Target, dihydrofolate reductase from Myxococcia: MSFDVVVAADLEWGIGKANGLPWPKLPGDLAHFKRVTSAAAEGKRNAIIMGRKTWESTEVRGRPLPKRLNVVITRGTLSVPDGVLVAGSIDAALARVGEVADIDTTFIVGGAQIFTDAFAHTQLRYVYLTRVQGRFGCDTRIPDLDNEADLTAVAWSGACEGEDNGVRYRIDRLAR

Starting design, a 68-residue minibinder: DEFSEEEIEEYLNEEFRFFARYSLEAESDEEFFETLRSLVRQGALDEEEARVIVQVYFDPSLRELFEN

Here is the predicted structure of the unmutated complex.
Amino acid sequence: MSFDVVVAADLEWGIGKANGLPWPKLPGDLAHFKRVTSAAAEGKRNAIIMGRKTWESTEVRGRPLPKRLNVVITRGTLSVPDGVLVAGSIDAALARVGEVADIDTTFIVGGAQIFTDAFAHTQLRYVYLTRVQGRFGCDTRIPDLDNEADLTAVAWSGACEGEDNGVRYRIDRLAR
Amino acid sequence: DEFSEEEIEEYLNEEFRFFARYSLEAESDEEFFETLRSLVRQGALDEEEARVIVQVYFDPSLRELFEN
């Protein structure tokens, strides 16, 4: 089964600092995230897959994102709310999602190691990339998707530019 | 169509909390409703979520749920 990625990265391909996002909250980007990950065919819902650090980050705090199947990747023991799945790897997470009848699209939403594995994965379809136009001193990063991945921008009606809280960003969709 | 405090607490995932706080910081009723309509149009909130936020806007005792 294929999957998509949703990611925001700064000019240095940074995605995080400490236990959260390194830039001020960006309403337009959060709206984009919710819109893309929630848009499913009638009668279906989407799945979101994240690593344990992202699940426990200030962006999630162990509270499942509603109306989407939440899957947490960890090799350790983790207690989760009802309706949340746990898996040991991307492949295990995809297999768990494949057993659920009403899933339309599957998204991987972080963190850095999970993204790195996802960008090399044969089942990767689209990368929804928010390019945050700044340098935010990130301690966590992903590969340079422009030079180190076989991805290019593709036509998509949701492509846009925005500015929130003094921070400019551009949202594109990439594919192989 | 009033939500109980317990029902509102079920909405307190970080995604919802962000948009609720963002809306509740409006400086006027006009700005508040304009912000909510924009967020619904963008897909950041559905109509039920927006109704929860409207109830919180008019009931100061409920706003404490979103200030942390």

The site on the target had two parts. A helical stretch offered nonpolar surface at P27, L30, A31 and F33, with K25, K34 and R35 nearby. A loop region from T58 to R68 mixed nonpolar V60, L65 and P66 with basic R61, R63, K67 and R68. All structures and outcomes here came from computation, and none from experiment.

The starting binder met this site mainly through helix 2, where E14 and E15 paired with target arginines and F18, F19 and Y22 lay against the helical stretch. Further contacts came from binder L12, N13, Q42, A44, D46 and E49. Every mutation was made in the binder, on the best design so far, called the baseline.

The first mutant was N13→I + Q42→F. Binder N13, in the loop before helix 2, had rested on target P66, while Q42, in helix 3, had touched target A31 and made a backbone hydrogen bond to R35. Due to these mutations, the predicted interaction was undermined. I13 found no steady partner, F42 kept the old contacts and added target G28 and C160, and the binder sat differently. The extra contacts may have come at the cost of a poorer overall fit, though neither mutation could be blamed alone.

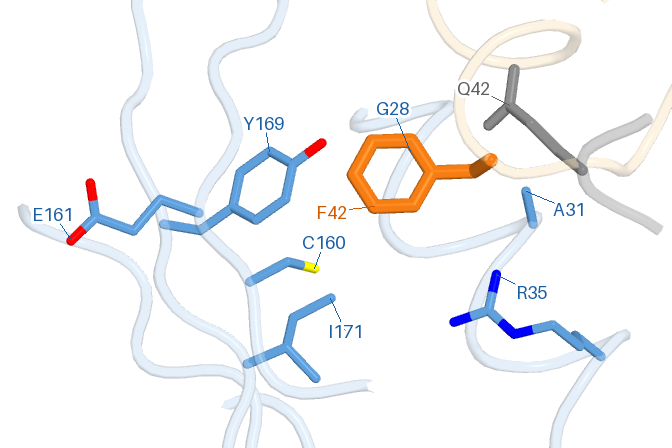
Binder Q42→F, with the old side chain gray, the new one orange, and target residues including G28, A31, R35 and C160 blue. Each close-up shows one of several predicted models, with close polar atoms joined by dashes; the text counts only contacts that most of the models share.

N13→R changed only the loop residue that lay against target P66. The model suggested that it left affinity far lower than before. No reliable placement of the binder emerged, so there were no new contacts to read. A long, positive side chain was plausibly unwelcome beside a target loop already carrying R63 and K67.

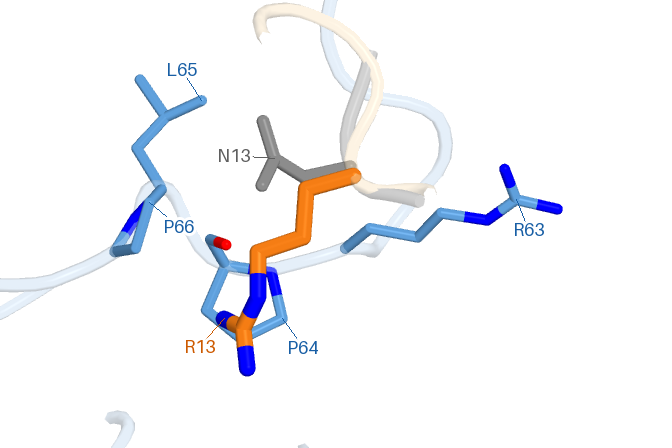
Binder N13→R laid onto the earlier design's pose, beside target R63, P64, L65 and P66.

Next came E25→S, at a helix 2 position with no steady hold on the target. Its computed consequence for complex formation was a gain, and the mutant became the baseline. The serine made no lasting contact either, so the contacts did not explain the improvement.

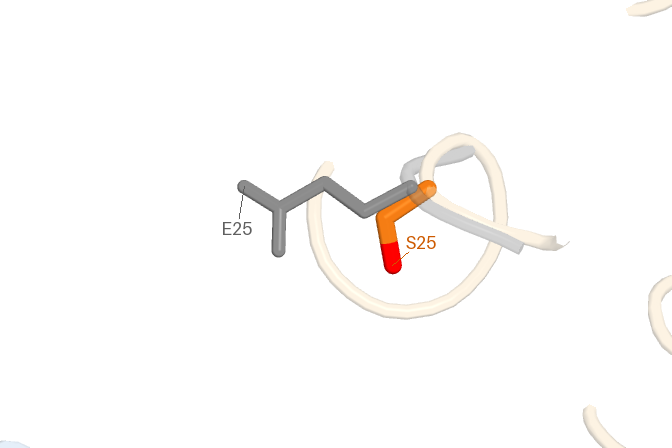
Binder E25→S, with no target residue close enough to be drawn.

F18→L + Q42→Y altered the helix 2 ring that lay across target K25, P27 and L30, together with the glutamine beside target A31 and R35. Where these mutations were made, predicted affinity slipped. In a changed pose, L18 only grazed target L30, L65 and P66, while Y42 kept the glutamine's contacts and added target G28 and a hydrogen bond to Y169. Losing the broad aromatic face at position 18 may have outweighed whatever the tyrosine supplied.

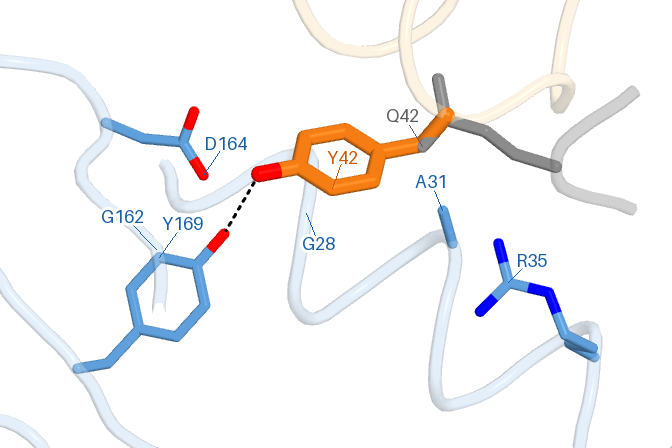
Binder Q42→Y among target residues including G28, A31, R35 and Y169.

E15→F + Y22→W lay wholly in helix 2. Binder E15 had leaned on target K34 and L65 and formed salt bridges with K34 and R68, and binder Y22 had touched target P27. Swapping in the pair was predicted to leave a much weaker binder. The complex could no longer be modelled with confidence. Removing an acid from between two positive groups was a likely cause, although the bulkier tryptophan could also have contributed.

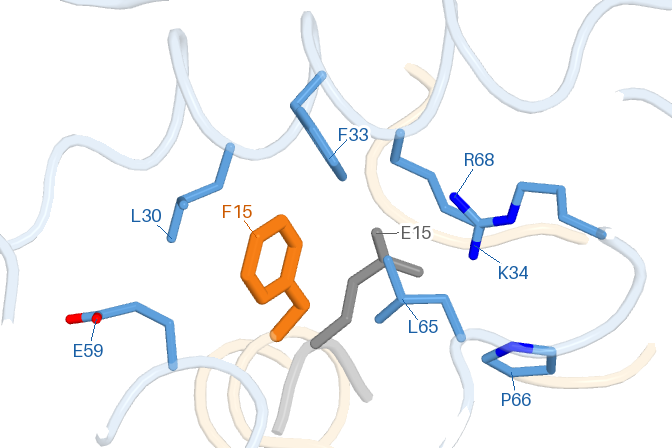
Binder E15→F with target residues including F33, K34, L65 and R68.

N13→S + V52→I combined the loop position on target P66 with a helix 4 position that had no steady target contact. Following these mutations, the binder was expected to bind more tightly, and both were carried forward. S13 touched target L65 as well as P66, while I52 remained out of contact. Elsewhere, target K67 gained packing from binder Y11 and a salt bridge from binder E48. The small serine perhaps let the loop settle closer, but the isoleucine might equally have adjusted the binder's own packing.

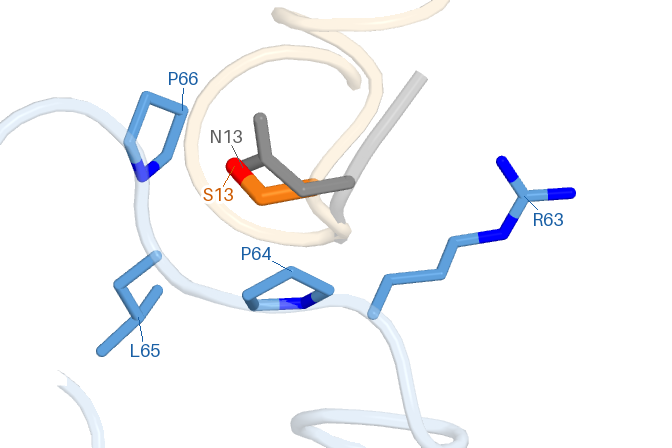
Binder N13→S beside target R63, P64, L65 and P66.

S13→N + Q42→K put asparagine back in place of the serine on target L65 and P66, and replaced the glutamine whose remaining contact was the backbone hydrogen bond to target R35. Due to this pair, the modelled interaction was severely undermined. N13 reached only target P66, K42 kept the hydrogen bond, and binder Y11 let go of target K67. The loop contacts were consistent with serine having helped, and a lysine near target R35 may have added repulsion.

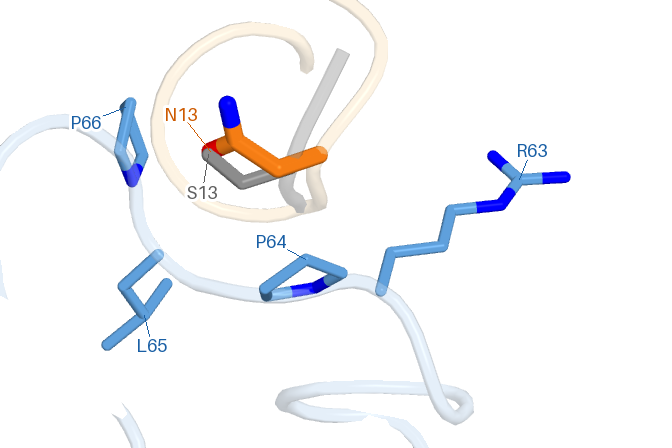
Binder S13→N next to the target loop from R63 to P66.

In E7→D + E14→W, binder E7 in helix 1 had lacked a steady partner, whereas E14 had lain against target E59, V60 and R61, with a salt bridge to the last. The model suggested that these mutations left affinity lower than the baseline's. D7 stayed out of contact, and W14 touched target L30, F33, E59, V60 and L65. Binder E15 gained target F33, but binder Y11 lost target K67. Binder R17 hydrogen-bonded to the backbone of target E59 while approaching the like charge of R61. The added nonpolar contact apparently did not repay the lost charge pairing.

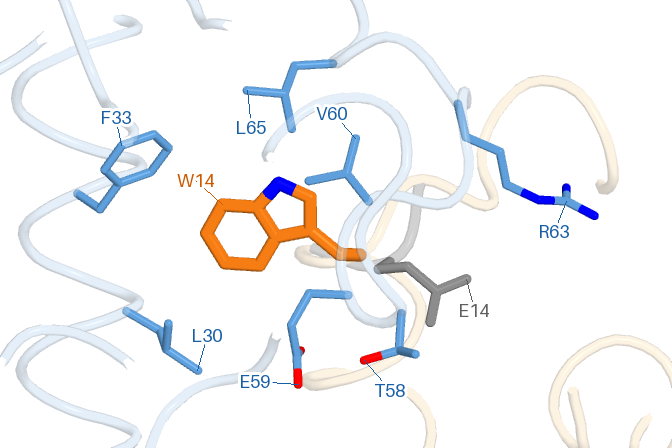
Binder E14→W with target residues including L30, F33, E59, V60 and L65.

Y57→R + E64→P changed residues in helices 4 and 5, neither in steady contact with the target. The predicted consequence for binding was a gain, and this mutant became the baseline. Neither new residue engaged the target, so any benefit was presumably indirect, perhaps through the binder's own fold.

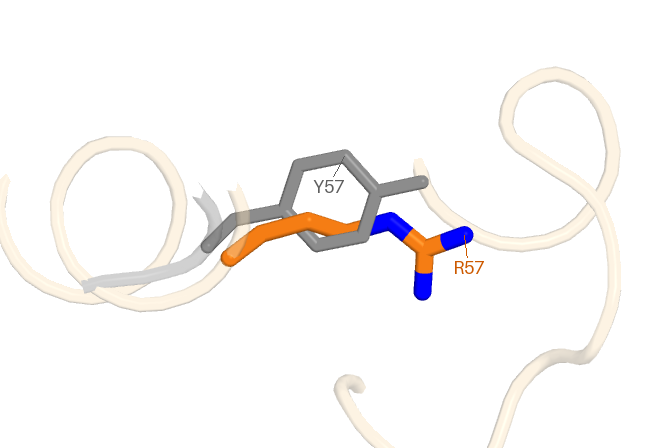
Binder Y57→R, with no target residue near enough to appear.

E14→D + F18→L shortened the acid that met target E59, V60 and R61, and replaced the ring on target K25, P27 and L30. Where both were made, computed affinity fell steeply. The binder found no dependable pose. Aspartate kept the charge but may have lacked the reach to target R61, and leucine had already made only glancing contact in an earlier mutant. Their shares of the loss could not be separated.

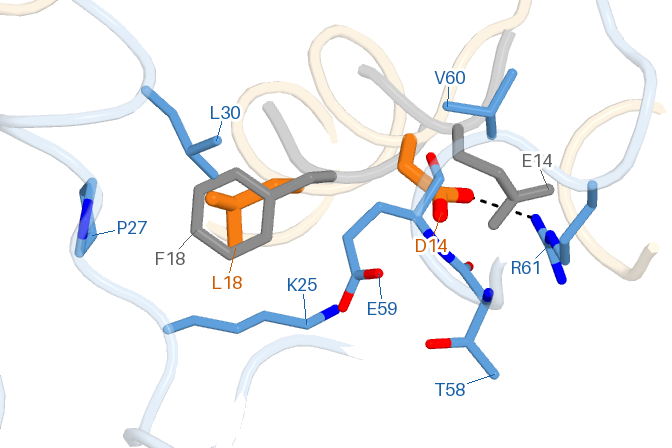
Binder E14→D + F18→L with target residues including K25, P27, L30, E59 and R61.

Q42→E + G43→Y changed the glutamine bonded to target R35 and the following loop glycine, which had just brushed target K34 and R35. Swapping these in gave what was predicted to be a far weaker binder. E42 kept the backbone hydrogen bond, Y43 lay on target P27, G28 and A31, and binder A44 shifted from target A31 to K34 and R35. A large ring in place of glycine may have pushed the loop out of register, masking any benefit of an acid near target R35.

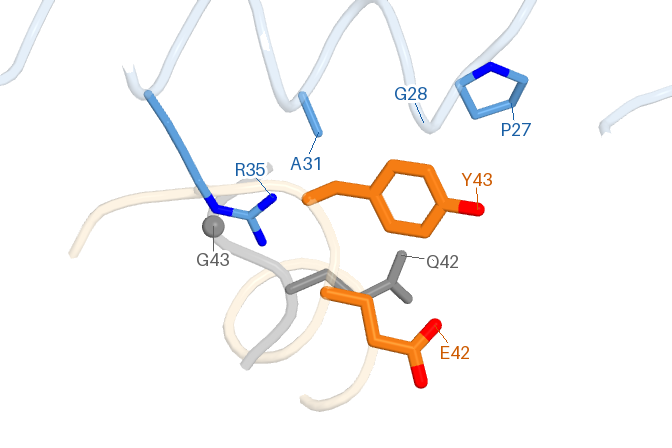
Binder Q42→E + G43→Y, with the old binder laid onto the new pose, beside target P27, G28, A31 and R35.

F19→I replaced the helix 2 ring that covered target L30 and A31. Following this mutation, the binder was expected to hold the target less tightly. I19 touched target L30 and K34 but no longer A31, and binder E15 picked up target L30. Being nonpolar was apparently not enough: isoleucine offered less surface than phenylalanine, and its branch near the backbone may have suited the helix poorly.

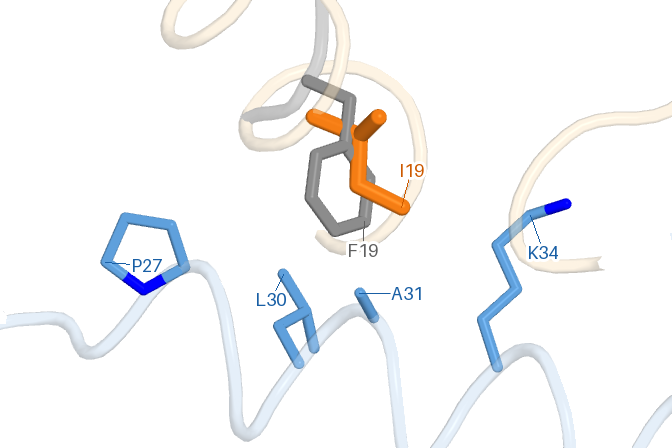
Binder F19→I facing target P27, L30, A31 and K34.

A50→V enlarged a helix 4 residue that had no regular contact with the target. The predicted interaction was essentially undisturbed by it, and the baseline stayed as it was. V50 did not engage the target either, although binder Q42 regained contact with target A31. The position seemed to tolerate a little more bulk without profiting from it.

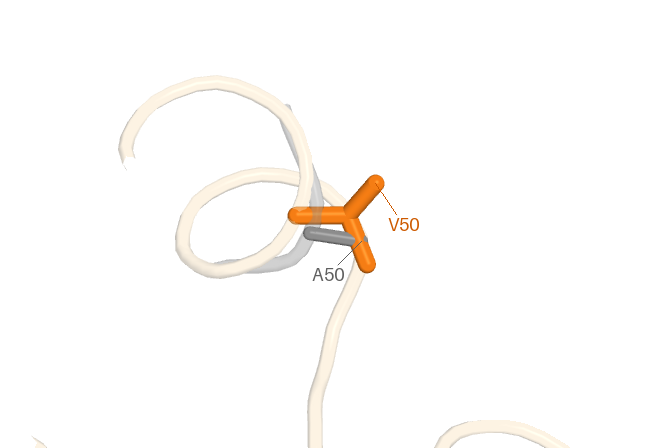
Binder A50→V, with no target residue within drawing range.

E2→D + Y11→L paired a loop residue lacking steady target contact with the helix 1 tyrosine that rested on target K67. The model suggested that affinity remained about where it was, and the mutations were not kept. D2 had no partner, and L11 touched target P66 instead of K67. One peripheral contact had probably been traded for another of similar worth.

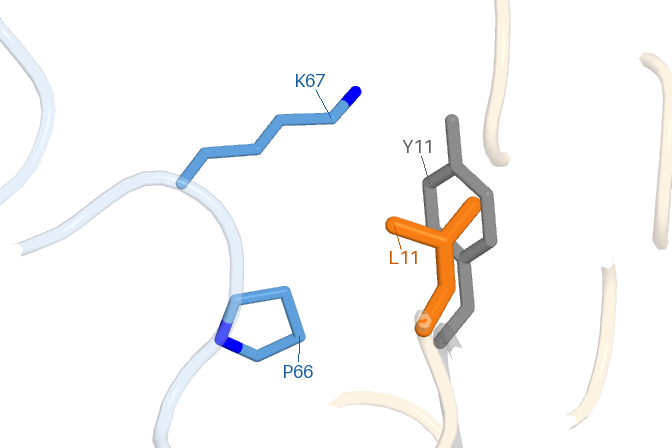
Binder Y11→L beside target P66 and K67.

F19→V returned to the ring over target L30 and A31. Its computed consequence for complex formation was a large loss. V19 reached only target L30, which binder E15 again picked up. Predicted binding thus declined from phenylalanine to isoleucine to valine, suggesting that this position needed enough bulk to cover the nonpolar patch.

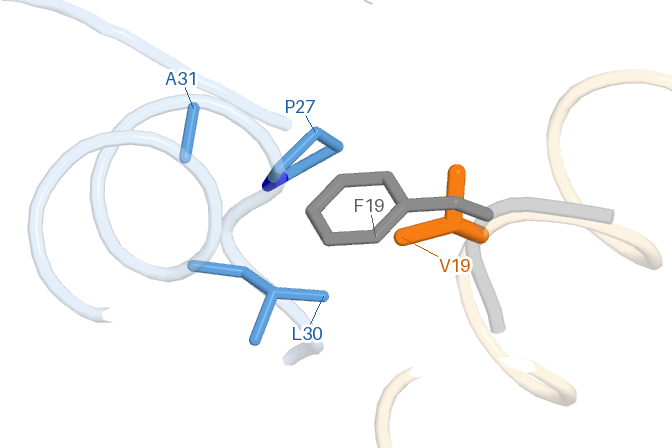
Binder F19→V facing target P27, L30 and A31.

The best design carried E25→S + N13→S + V52→I + Y57→R + E64→P. It had a confidently modelled interface and was predicted to bind far better than the start, although S13 was the only new residue in steady contact with the target.

Final design: DEFSEEEIEEYLSEEFRFFARYSLSAESDEEFFETLRSLVRQGALDEEEARIIVQVRFDPSLRPLFEN

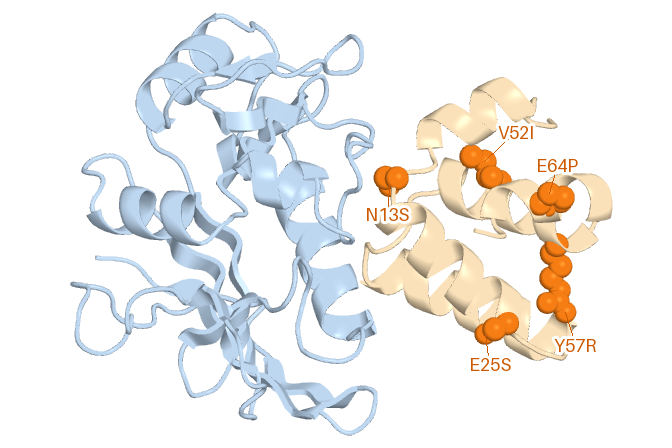
The whole final complex, with the target pale blue, the binder pale orange, and side chains that differ from the start as orange spheres.

The predictions favored a binder with aromatic rings for the target's nonpolar patch and acids for the surrounding positive charges. Binder F18, F19 and Y22 together covered target P27, L30 and A31, with the clearest evidence for a large ring at position 19. Binder E14 paired with target R61, binder E15 with target R68, binder D46 and E48 with target K67, and binder E49 with target K34. A small serine at binder position 13 fitted against target L65 and P66, while position 11 accepted tyrosine or leucine. Binder Q42 and A44 supplied backbone hydrogen bonds to target R35 and K34.

The predictions disfavored arginine at binder position 13 and smaller, branched side chains at 19. Mutants replacing binder E14, E15, F18, Y22, Q42 or G43 also fared worse, though each carried two mutations, so the individual effects remained uncertain. The favored course was to preserve the aromatic and acidic core and look for gains at its edge and away from the interface.